# Editing an antibody against a bacterial BON domain protein

The target was a BON domain-containing protein from Micrococcales, possibly just one domain of it. The binding site spanned a helical stretch, neighboring strands and their loops, mixing many arginines with hydrophobic patches.

Target sequence: MADLEQARAAKERLRMTLKGRSDVRGIGIARAADGYQLQVNMSRDPGSDLPGAVDGVDVRVRVVGAIRASA

The binder was an antibody Fv, and it started as: VH: EVQLVESGGDLVKPGGSLKLSCAASGFKFDMYAMSWVRQTPDKRLEWVATIDDFLGFPYYPDTVKGRFTISRDNAKNTLYLQMSSLKSEDTAMYYCTRLDELGFSFGHGMDYWGQGTSVTVSS VL: NIMMTQSPSSLAVSAGEKVTMNCKSSQSLYDSYNNDNYLAWYQQKPGQSPKLLIYWASTRESGVPDRFTGSGSGTDFTLTISSVQTEDLAVYYCHQVDPDSPWTFGGGTKLEIK

Predicted complex (target, then binder):
């Protein structure tokens, strides 16, 4: 399982991969059973467009509402 | 060392405008979501606005939506809050805050707070 | 909006005593997707800005002494200070950080040292 340093590095790479996507609402680090994983909050279900892992860190997708979206 | 230094607080009349700034240092500013939180004279805390680190997406509660605009300049490591149509209930100490590196959307807290800048809205 | 209610509003104890304070939310803060409770605790000492103590209901922020313990789940949460020190004089706030709701804070619990 990924430690926090590994997750931070993977987050930076995932941010670059997802740059320009308007359906991404946030990219963050979430707790996993024995470490950390990445979580991408999306405005819609991306299907298979997102990688399942980055550098061995699992990537998990959550579709979120527009509860705090504005401007 | 992480530092957040707010400025721009002032005494303004109702209906007026004011722009707050927060100078950030000691961390990679563009990697963190940032927020404004205010503390009213009765010591209650209220969330005011958040801006994400990815697309600069702004988020507001209904109490300020349409009147306040959060923005950031990553080249200057500076967070802003443009306030307009100010009301007496906007009187507060305004804090610049950093969201935990784990991400604002994942239920984390605000791990660093500035010293605050005071805004008074009075006739 | 999720209402956050803290109790008591204030209390005073002697140094070395155990303190428990409560925070209740009007809706569950448990997120089954991540198996986390989206609740943070802050300490604000006189004349200072708030400082993060606890997030995810029970995880201590780095540098926070072991005497501070967060617990609870769903709608009922507690902050416990196992042996109060004089420097713990502060107002303590809970804060719901649900990603799907506007964030709200509790009204605070003022801790005084006799």
């Amino acid at each position: 399982m990924a430690d926090l340093e590994q997750a931070r590095a993977a987050k930076e790479r995932l941010r670059m991969t997802l740059k320009g996507r308007s359906d991404v609402r946030g990219i963050g680090i979430a707790r996993a059973a024995d470490g950390y994983q990445l979580q991408v909050n999306m405005s819609r279900d991306p299907g298979s467009d997102l990688p399942g892992a980055v550098d061995g860190v699992d990537v998990r997708v959550r579709v979120v509402g527009a509860i705090r979206a504005s401007a | 060392e992480v530092q957040l230094v707010e400025s721009g607080g002032d005494l303004v009349k109702p209906g007026g405008s004011l722009k707050l700034s927060c100078a950030a240092s000691g961390f990679k500013f563009d990697m963190y979501a940032m927020s404004w939180v205010r503390q009213t004279p009765d010591k209650r805390l209220e969330w005011v606005a958040t801006i994400d680190d990815f697309l600069g997406f702004p988020y507001y509660p209904d109490t300020v939506k349409g009147r306040f605009t959060i923005s950031r300049d990553n080249a200057k490591n500076t967070l802003y809050l443009q306030m307009s149509s100010l009301k007496s209930e906007d009187t507060a100490m305004y804090y610049c805050t950093r969201l935990d590196e784990l991400g604002f959307s994942f239920g984390h807290g605000m791990d660093y707070w500035g010293q605050g800048t005071s805004v008074t809205v009075s006739s | 909006n999720i209402m956050m209610t803290q109790s008591p509003s204030s209390l005073a104890v002697s140094a070395g005593e155990k303190v428990t304070m409560n925070c209740k939310s009007s809706q569950s803060l448990y997120d089954s997707y991540n198996n986390d409770n989206y609740l943070a605790w802050y300490q604000q000492k006189p004349g200072q800005s708030p400082k993060l103590l606890i997030y995810w209901a029970s995880t201590r922020e780095s540098g926070v002494p072991d005497r501070f313990t967060g617990s609870g789940s769903g709608t009922d949460f507690t902050l416990t200070i196992s042996s109060v020190q004089t420097e713990d004089l502060a107002v303590y706030y809970c804060h719901q950080v649900d990603p799907d709701s506007p964030w709200t804070f509790g009204g605070g619990t003022k801790l005084e040292i006799k």

Numbering runs sequentially along each chain. Binder residues are marked heavy or light, and all others belong to the target. Every structure and binding change here was computed by a model, and none was measured.

## Variant 1: heavy F54I, heavy L102P, light D31W

From what the model says, these edits likely diminished binding. The complex could no longer be placed reliably. Heavy F54 had nestled among R15, L18, K19, V24 and I27, heavy L102 had hydrogen-bonded backbone to backbone with I29, and light D31 had formed a salt bridge with R62. Isoleucine is smaller than phenylalanine, proline lacks a backbone NH and tryptophan has no charge, so any of the edits could have hurt.

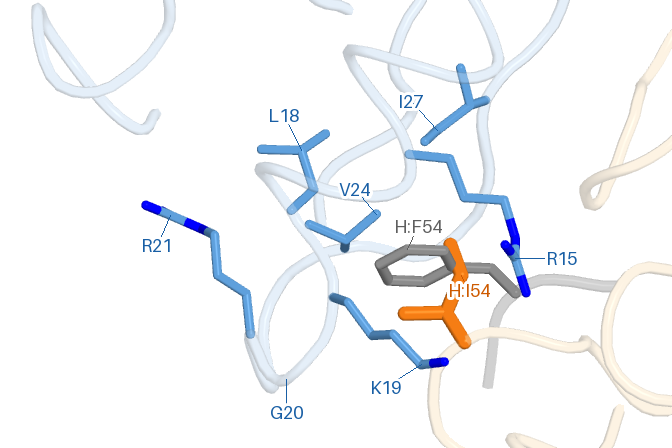
Heavy F54I near target R15, L18, V24 and I27, with the old side chain gray, the new one orange and the target's residues blue. Here and below, any dashes link polar atoms that lie close in one sampled model; a bond that most other predictions lack is treated as absent in the text.

## Variant 2: heavy E101D, light Y33N

What this pair did to predicted binding was leave it about as it was. The shorter heavy D101 kept its salt bridge to R8 and backbone hydrogen bond to K11. Light N33 stayed on R60 but gave up the tyrosine's contacts with Q39, V61 and R62. Gains elsewhere, including a hydrogen bond from heavy Y59 to the R25 backbone, may have compensated. Neither edit was kept.

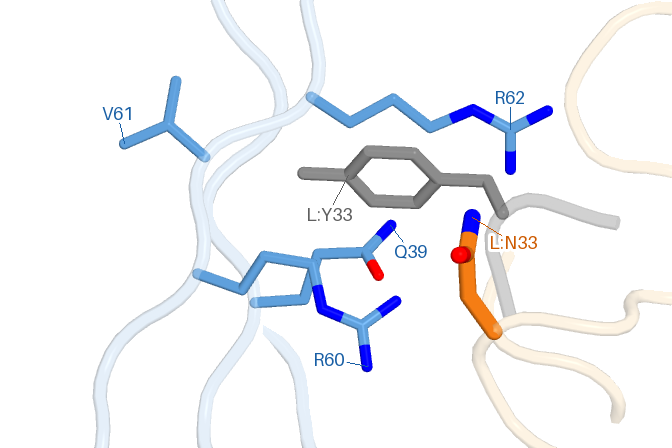
Light Y33N beside target Q39, R60, V61 and R62.

## Variant 3: heavy D52H, light N34G

This variant's predicted affinity probably sank below that of the starting design, still the best so far. Its pose was too uncertain to read. Heavy D52 had only grazed R25, while light N34 had hydrogen-bonded to Q39 and R60. Losing an acid near an arginine, or an amide able to make those bonds, could explain the drop.

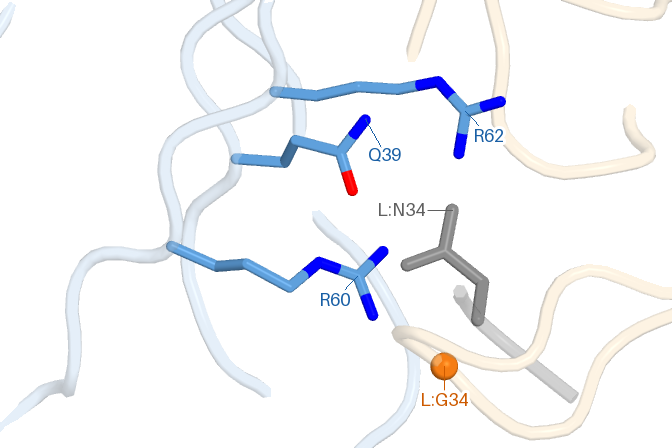
Light N34G near target Q39, R60 and R62.

## Variant 4: heavy P58K, heavy F106E, light D36Q

The model suggested that these edits likely weakened binding. Heavy F106 had covered I27, G28, Q39 and N41, whereas glutamate rested only against A30. Light Q36 lost the aspartate's salt bridge to R31, and light T59 let go of that arginine too. Heavy position 58 contributed little before or after, making the other edits the likelier causes.

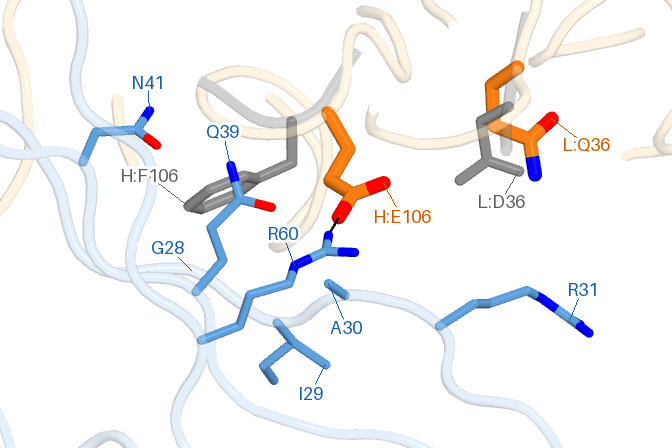
Heavy F106E and light D36Q near target A30, R31, Q39 and N41.

## Variant 5: heavy L55N, heavy F57Y, heavy F104G

The computed effect on binding was to strengthen it greatly. Heavy L55 had merely brushed a target loop, but asparagine hydrogen-bonded to the backbone of R21 and V24, a job well suited to its amide. Heavy Y57 lay against R25 as phenylalanine had. Heavy G104 shed a scarcely used ring, perhaps letting CDR-H3 resettle, although heavy F106 lost most of its packing. Heavy D52 and D53 gained contact with R25 and G26, respectively.

The edits shared the credit and were carried forward as the best design so far.

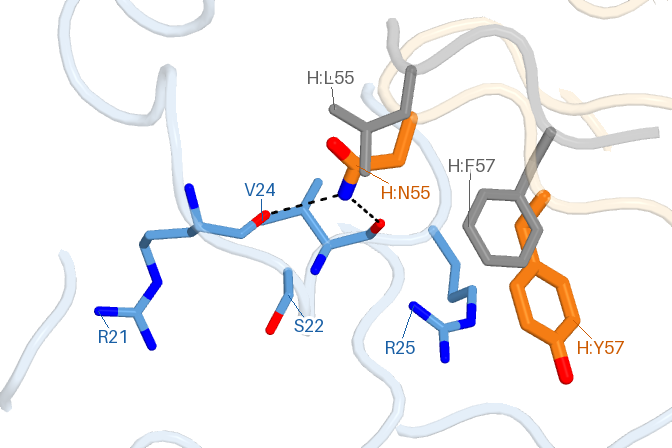
Heavy L55N and F57Y beside target R21, S22, V24 and R25.

## Variant 6: heavy D52Y, heavy Y57W, light Y33I

Modelled affinity probably fell far below the best design so far. The pose shifted, and neither enlarged heavy residue stayed seated against R25, which suggested crowding. Light I33 held R60 but could not replace the tyrosine's hydrogen bond to the V61 backbone. Heavy D53 also lost G26 and I27, and heavy K28 lost its salt bridge to E12.

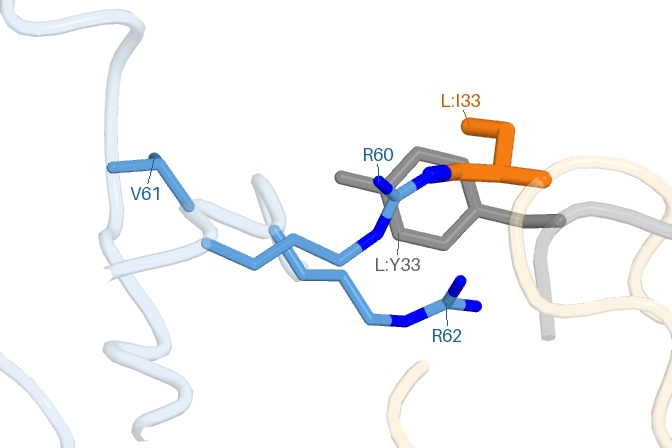
Light Y33I beside target R60, V61 and R62.

## Variant 7: heavy Y57H, light Y55G

According to the model, these edits likely had no real effect on binding. Histidine still leaned on R25, so a smaller ring seemed adequate at heavy position 57. Light position 55, in the framework, had no lasting target contact in either form. The edits were not kept.

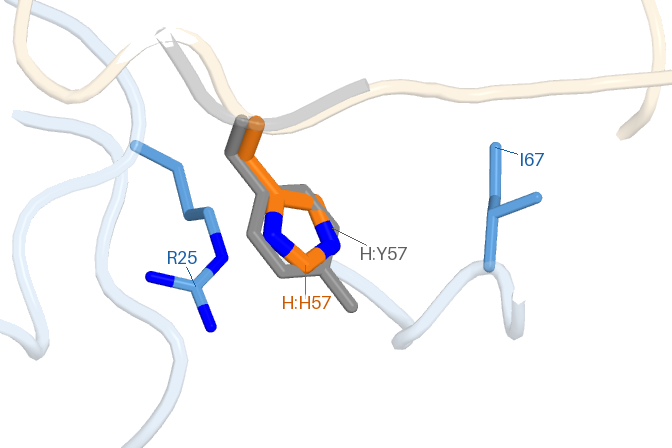
Heavy Y57H with target R25 and I67.

## Variant 8: heavy N55G, light Y33D

The predicted result was much weaker binding. No dependable pose emerged. Glycine removed the heavy-chain amide that had gripped the R21 and V24 backbone, and aspartate removed the light-chain ring that had lain on R60. An acid beside arginines might look attractive, but it did not rescue this pair.

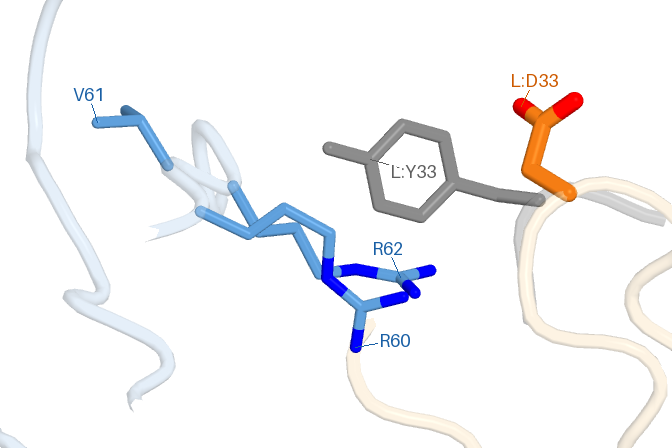
Light Y33D, laid onto the earlier design's pose, near target R60, V61 and R62.

## Variant 9: heavy D53Q, heavy E101T

This variant's computed affinity probably dropped well beneath the best design so far. Again, the model could not settle on a pose. Heavy D53 had formed a salt bridge with R15 and a hydrogen bond to the I27 backbone, while heavy E101 had paired with R8 and K11. Neutralizing both acids plausibly released the binder's hold on the positively charged helix.

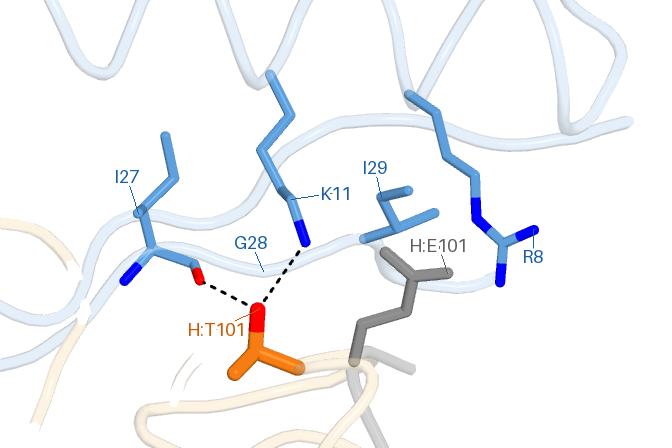
Heavy E101T near target R8, K11 and I29.

## Variant 10: heavy D30N, heavy E101P

Going by the model, these edits likely cut binding sharply. Heavy N30 preserved the backbone hydrogen bond to R15. Heavy P101 kept its backbone bond with I29 and touched K11, but the salt bridges to R8 and K11 were gone, and heavy D53 slipped from G26 and I27. Since aspartate had been tolerated at heavy 101, the missing charge was a reasonable suspect.

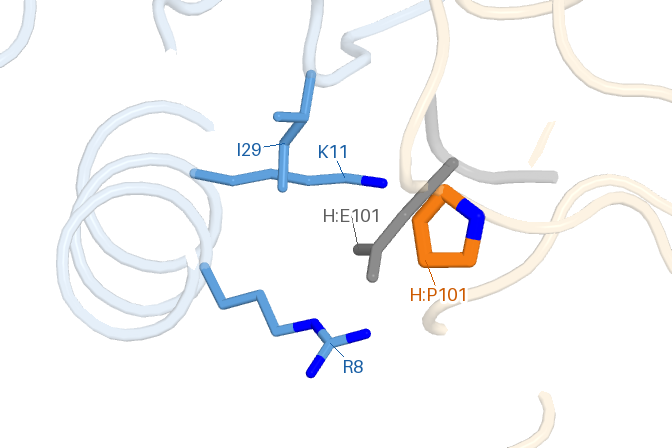
Heavy E101P beside target R8, K11 and I29.

## Variant 11: heavy D30R, heavy N55G

What these edits did to predicted binding was weaken it severely. Heavy R30 reached E12 for a salt bridge, but heavy K28 lost its own, and the new positive charge sat close to R15. Heavy G55 no longer held the R21 and V24 backbone. Both charge repulsion and lost hydrogen bonds may have contributed.

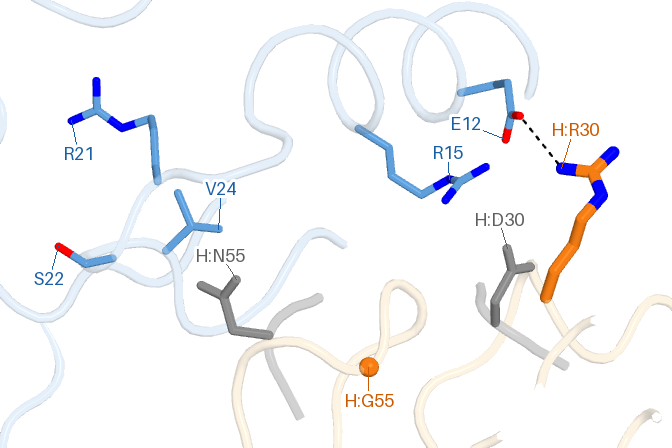
Heavy D30R and N55G near target E12, R15, R21 and V24.

## Variant 12: heavy H108G, light Y33F

Predicted affinity probably rose above the best design so far. Light F33 gave up the tyrosine's hydrogen bond to V61 but spread across Q39, R60, V61 and R62, perhaps seating more fully without a hydroxyl to satisfy. Heavy position 108 never held the target, so any effect there was presumably indirect. Heavy G104 gained a backbone hydrogen bond with I29, while light N34 lost its bond to R60. Both edits were carried forward.

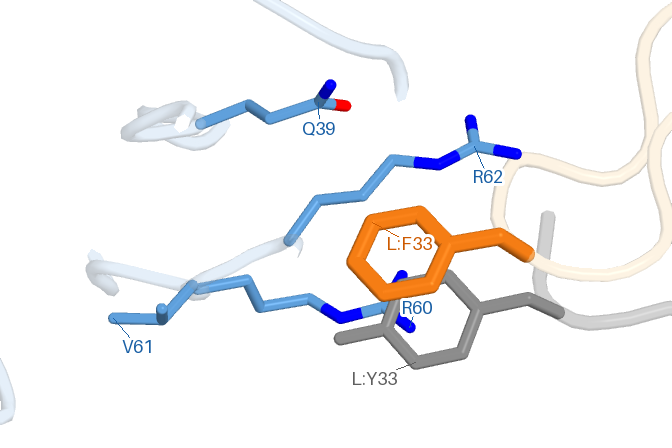
Light Y33F beside target Q39, R60, V61 and R62.

## Variant 13: heavy E101D, light P102W

In the model, this pair likely made no difference to binding. Heavy D101 reproduced the glutamate's contacts with R8, K11 and I29, again suggesting that charge mattered more than length. Light P102 had only skimmed R68, and tryptophan found no steady partner. Neither edit was retained.

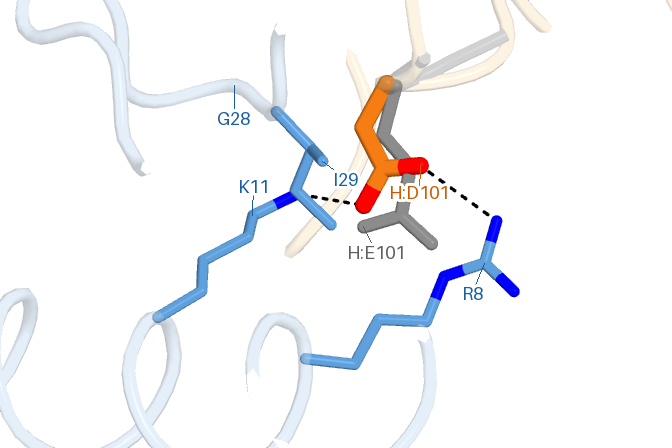
Heavy E101D beside target R8, K11 and I29.

## Variant 14: heavy Y57D, heavy G104N, heavy S105H

The expected effect was a large loss of binding. Heavy D57 lost the ring's contact with R25. Heavy N104 lost the glycine's backbone hydrogen bonds to I29 and N41, and heavy H105, like serine, made only glancing contacts. Larger side chains may have kept CDR-H3 from lying close to the target strand. Heavy D52 and D53 also lost contacts nearby.

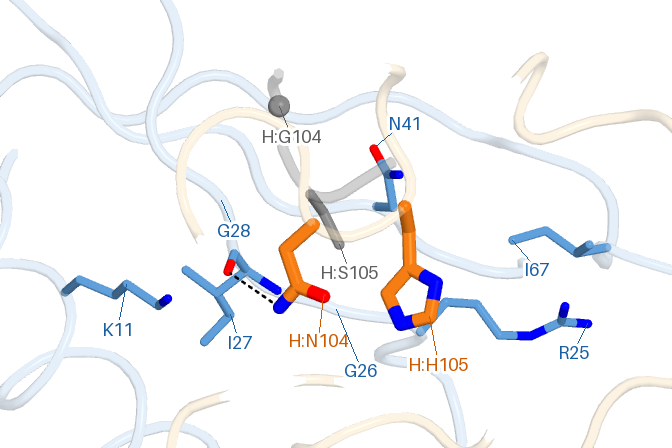
Heavy S105H and G104N near target K11, G26, I27 and N41.

## Variant 15: heavy D100S, light P99Y

This variant's modelled affinity probably climbed past the best design so far. Light P99 had hardly reached R62 and I67, whereas tyrosine lay against R62 and V64 and hydrogen-bonded to Q39, a good use for a ring with a polar tip. Heavy position 100 stayed off the target, leaving its share unclear. Heavy G103 gained a backbone hydrogen bond with I29, though light T59 lost its bond to R31. Both edits were carried forward.

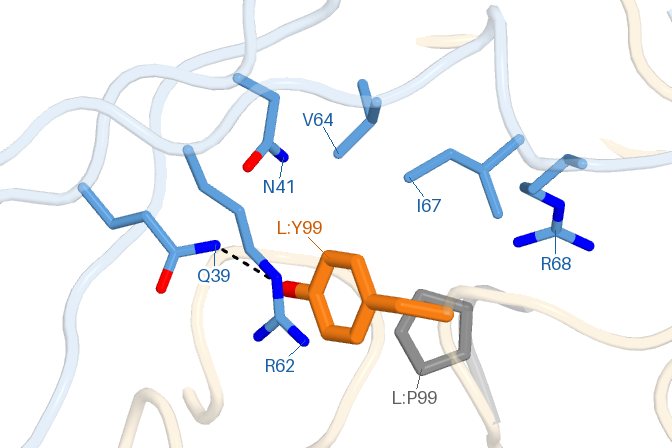
Light P99Y near target Q39, R62 and V64.

## Variant 16: heavy Y57D, light F33W

From what the model says, these edits likely reduced binding. Heavy D57 traded ring packing for a salt bridge with R25, light W33 kept all of phenylalanine's partners, and new contacts appeared elsewhere. The contacts did not explain the decline, and neither edit was kept.

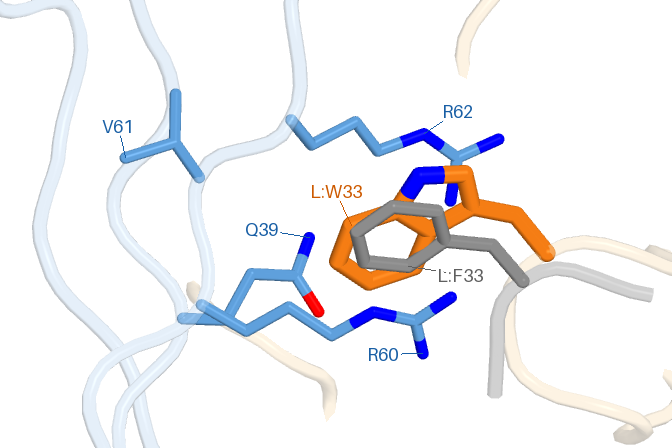
Light F33W beside target Q39, R60, V61 and R62.

## The final design

Variant 15 was the best overall, with a confidently modelled interface and predicted binding far stronger than at the start. It carried heavy L55N, F57Y, D100S, F104G and H108G, plus light Y33F and P99Y.

Final sequences: VH: EVQLVESGGDLVKPGGSLKLSCAASGFKFDMYAMSWVRQTPDKRLEWVATIDDFNGYPYYPDTVKGRFTISRDNAKNTLYLQMSSLKSEDTAMYYCTRLSELGGSFGGGMDYWGQGTSVTVSS VL: NIMMTQSPSSLAVSAGEKVTMNCKSSQSLYDSFNNDNYLAWYQQKPGQSPKLLIYWASTRESGVPDRFTGSGSGTDFTLTISSVQTEDLAVYYCHQVDYDSPWTFGGGTKLEIK

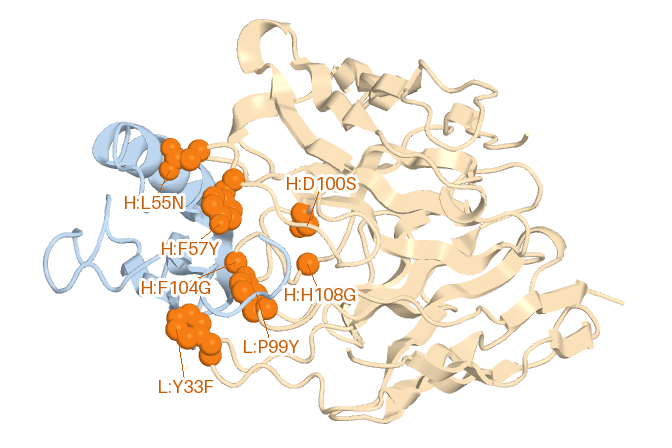
The whole final complex, with the target pale blue, the binder pale orange and side chains that differ from the start as orange spheres.

## What this target wants

Edits always came in groups, so these preferences are inferences. The predictions favored acids facing the target's positive charges: heavy D53 at R15, heavy E101 or D101 at R8 and K11, light D31 at R62 and light D36 at R31.

They also favored gripping exposed target backbone, with heavy N55 at R21 and V24 and a compact CDR-H3, including heavy G103 and G104, along I29. Rings suited the broader surfaces: heavy F54 by L18, V24 and I27, tyrosine or histidine at heavy 57 against R25, light F33 across R60 to R62, and light Y99 by Q39 and V64.

The changes to avoid, judging by the variants predicted to bind less well, were neutralizing those acids, placing a positive charge near R15, removing the amide at heavy 55 or light 34, and enlarging heavy 52, 104 or 105. Tryptophan or aspartate at heavy 57 or light 33 also appeared only in such variants, even when the aspartate made a salt bridge.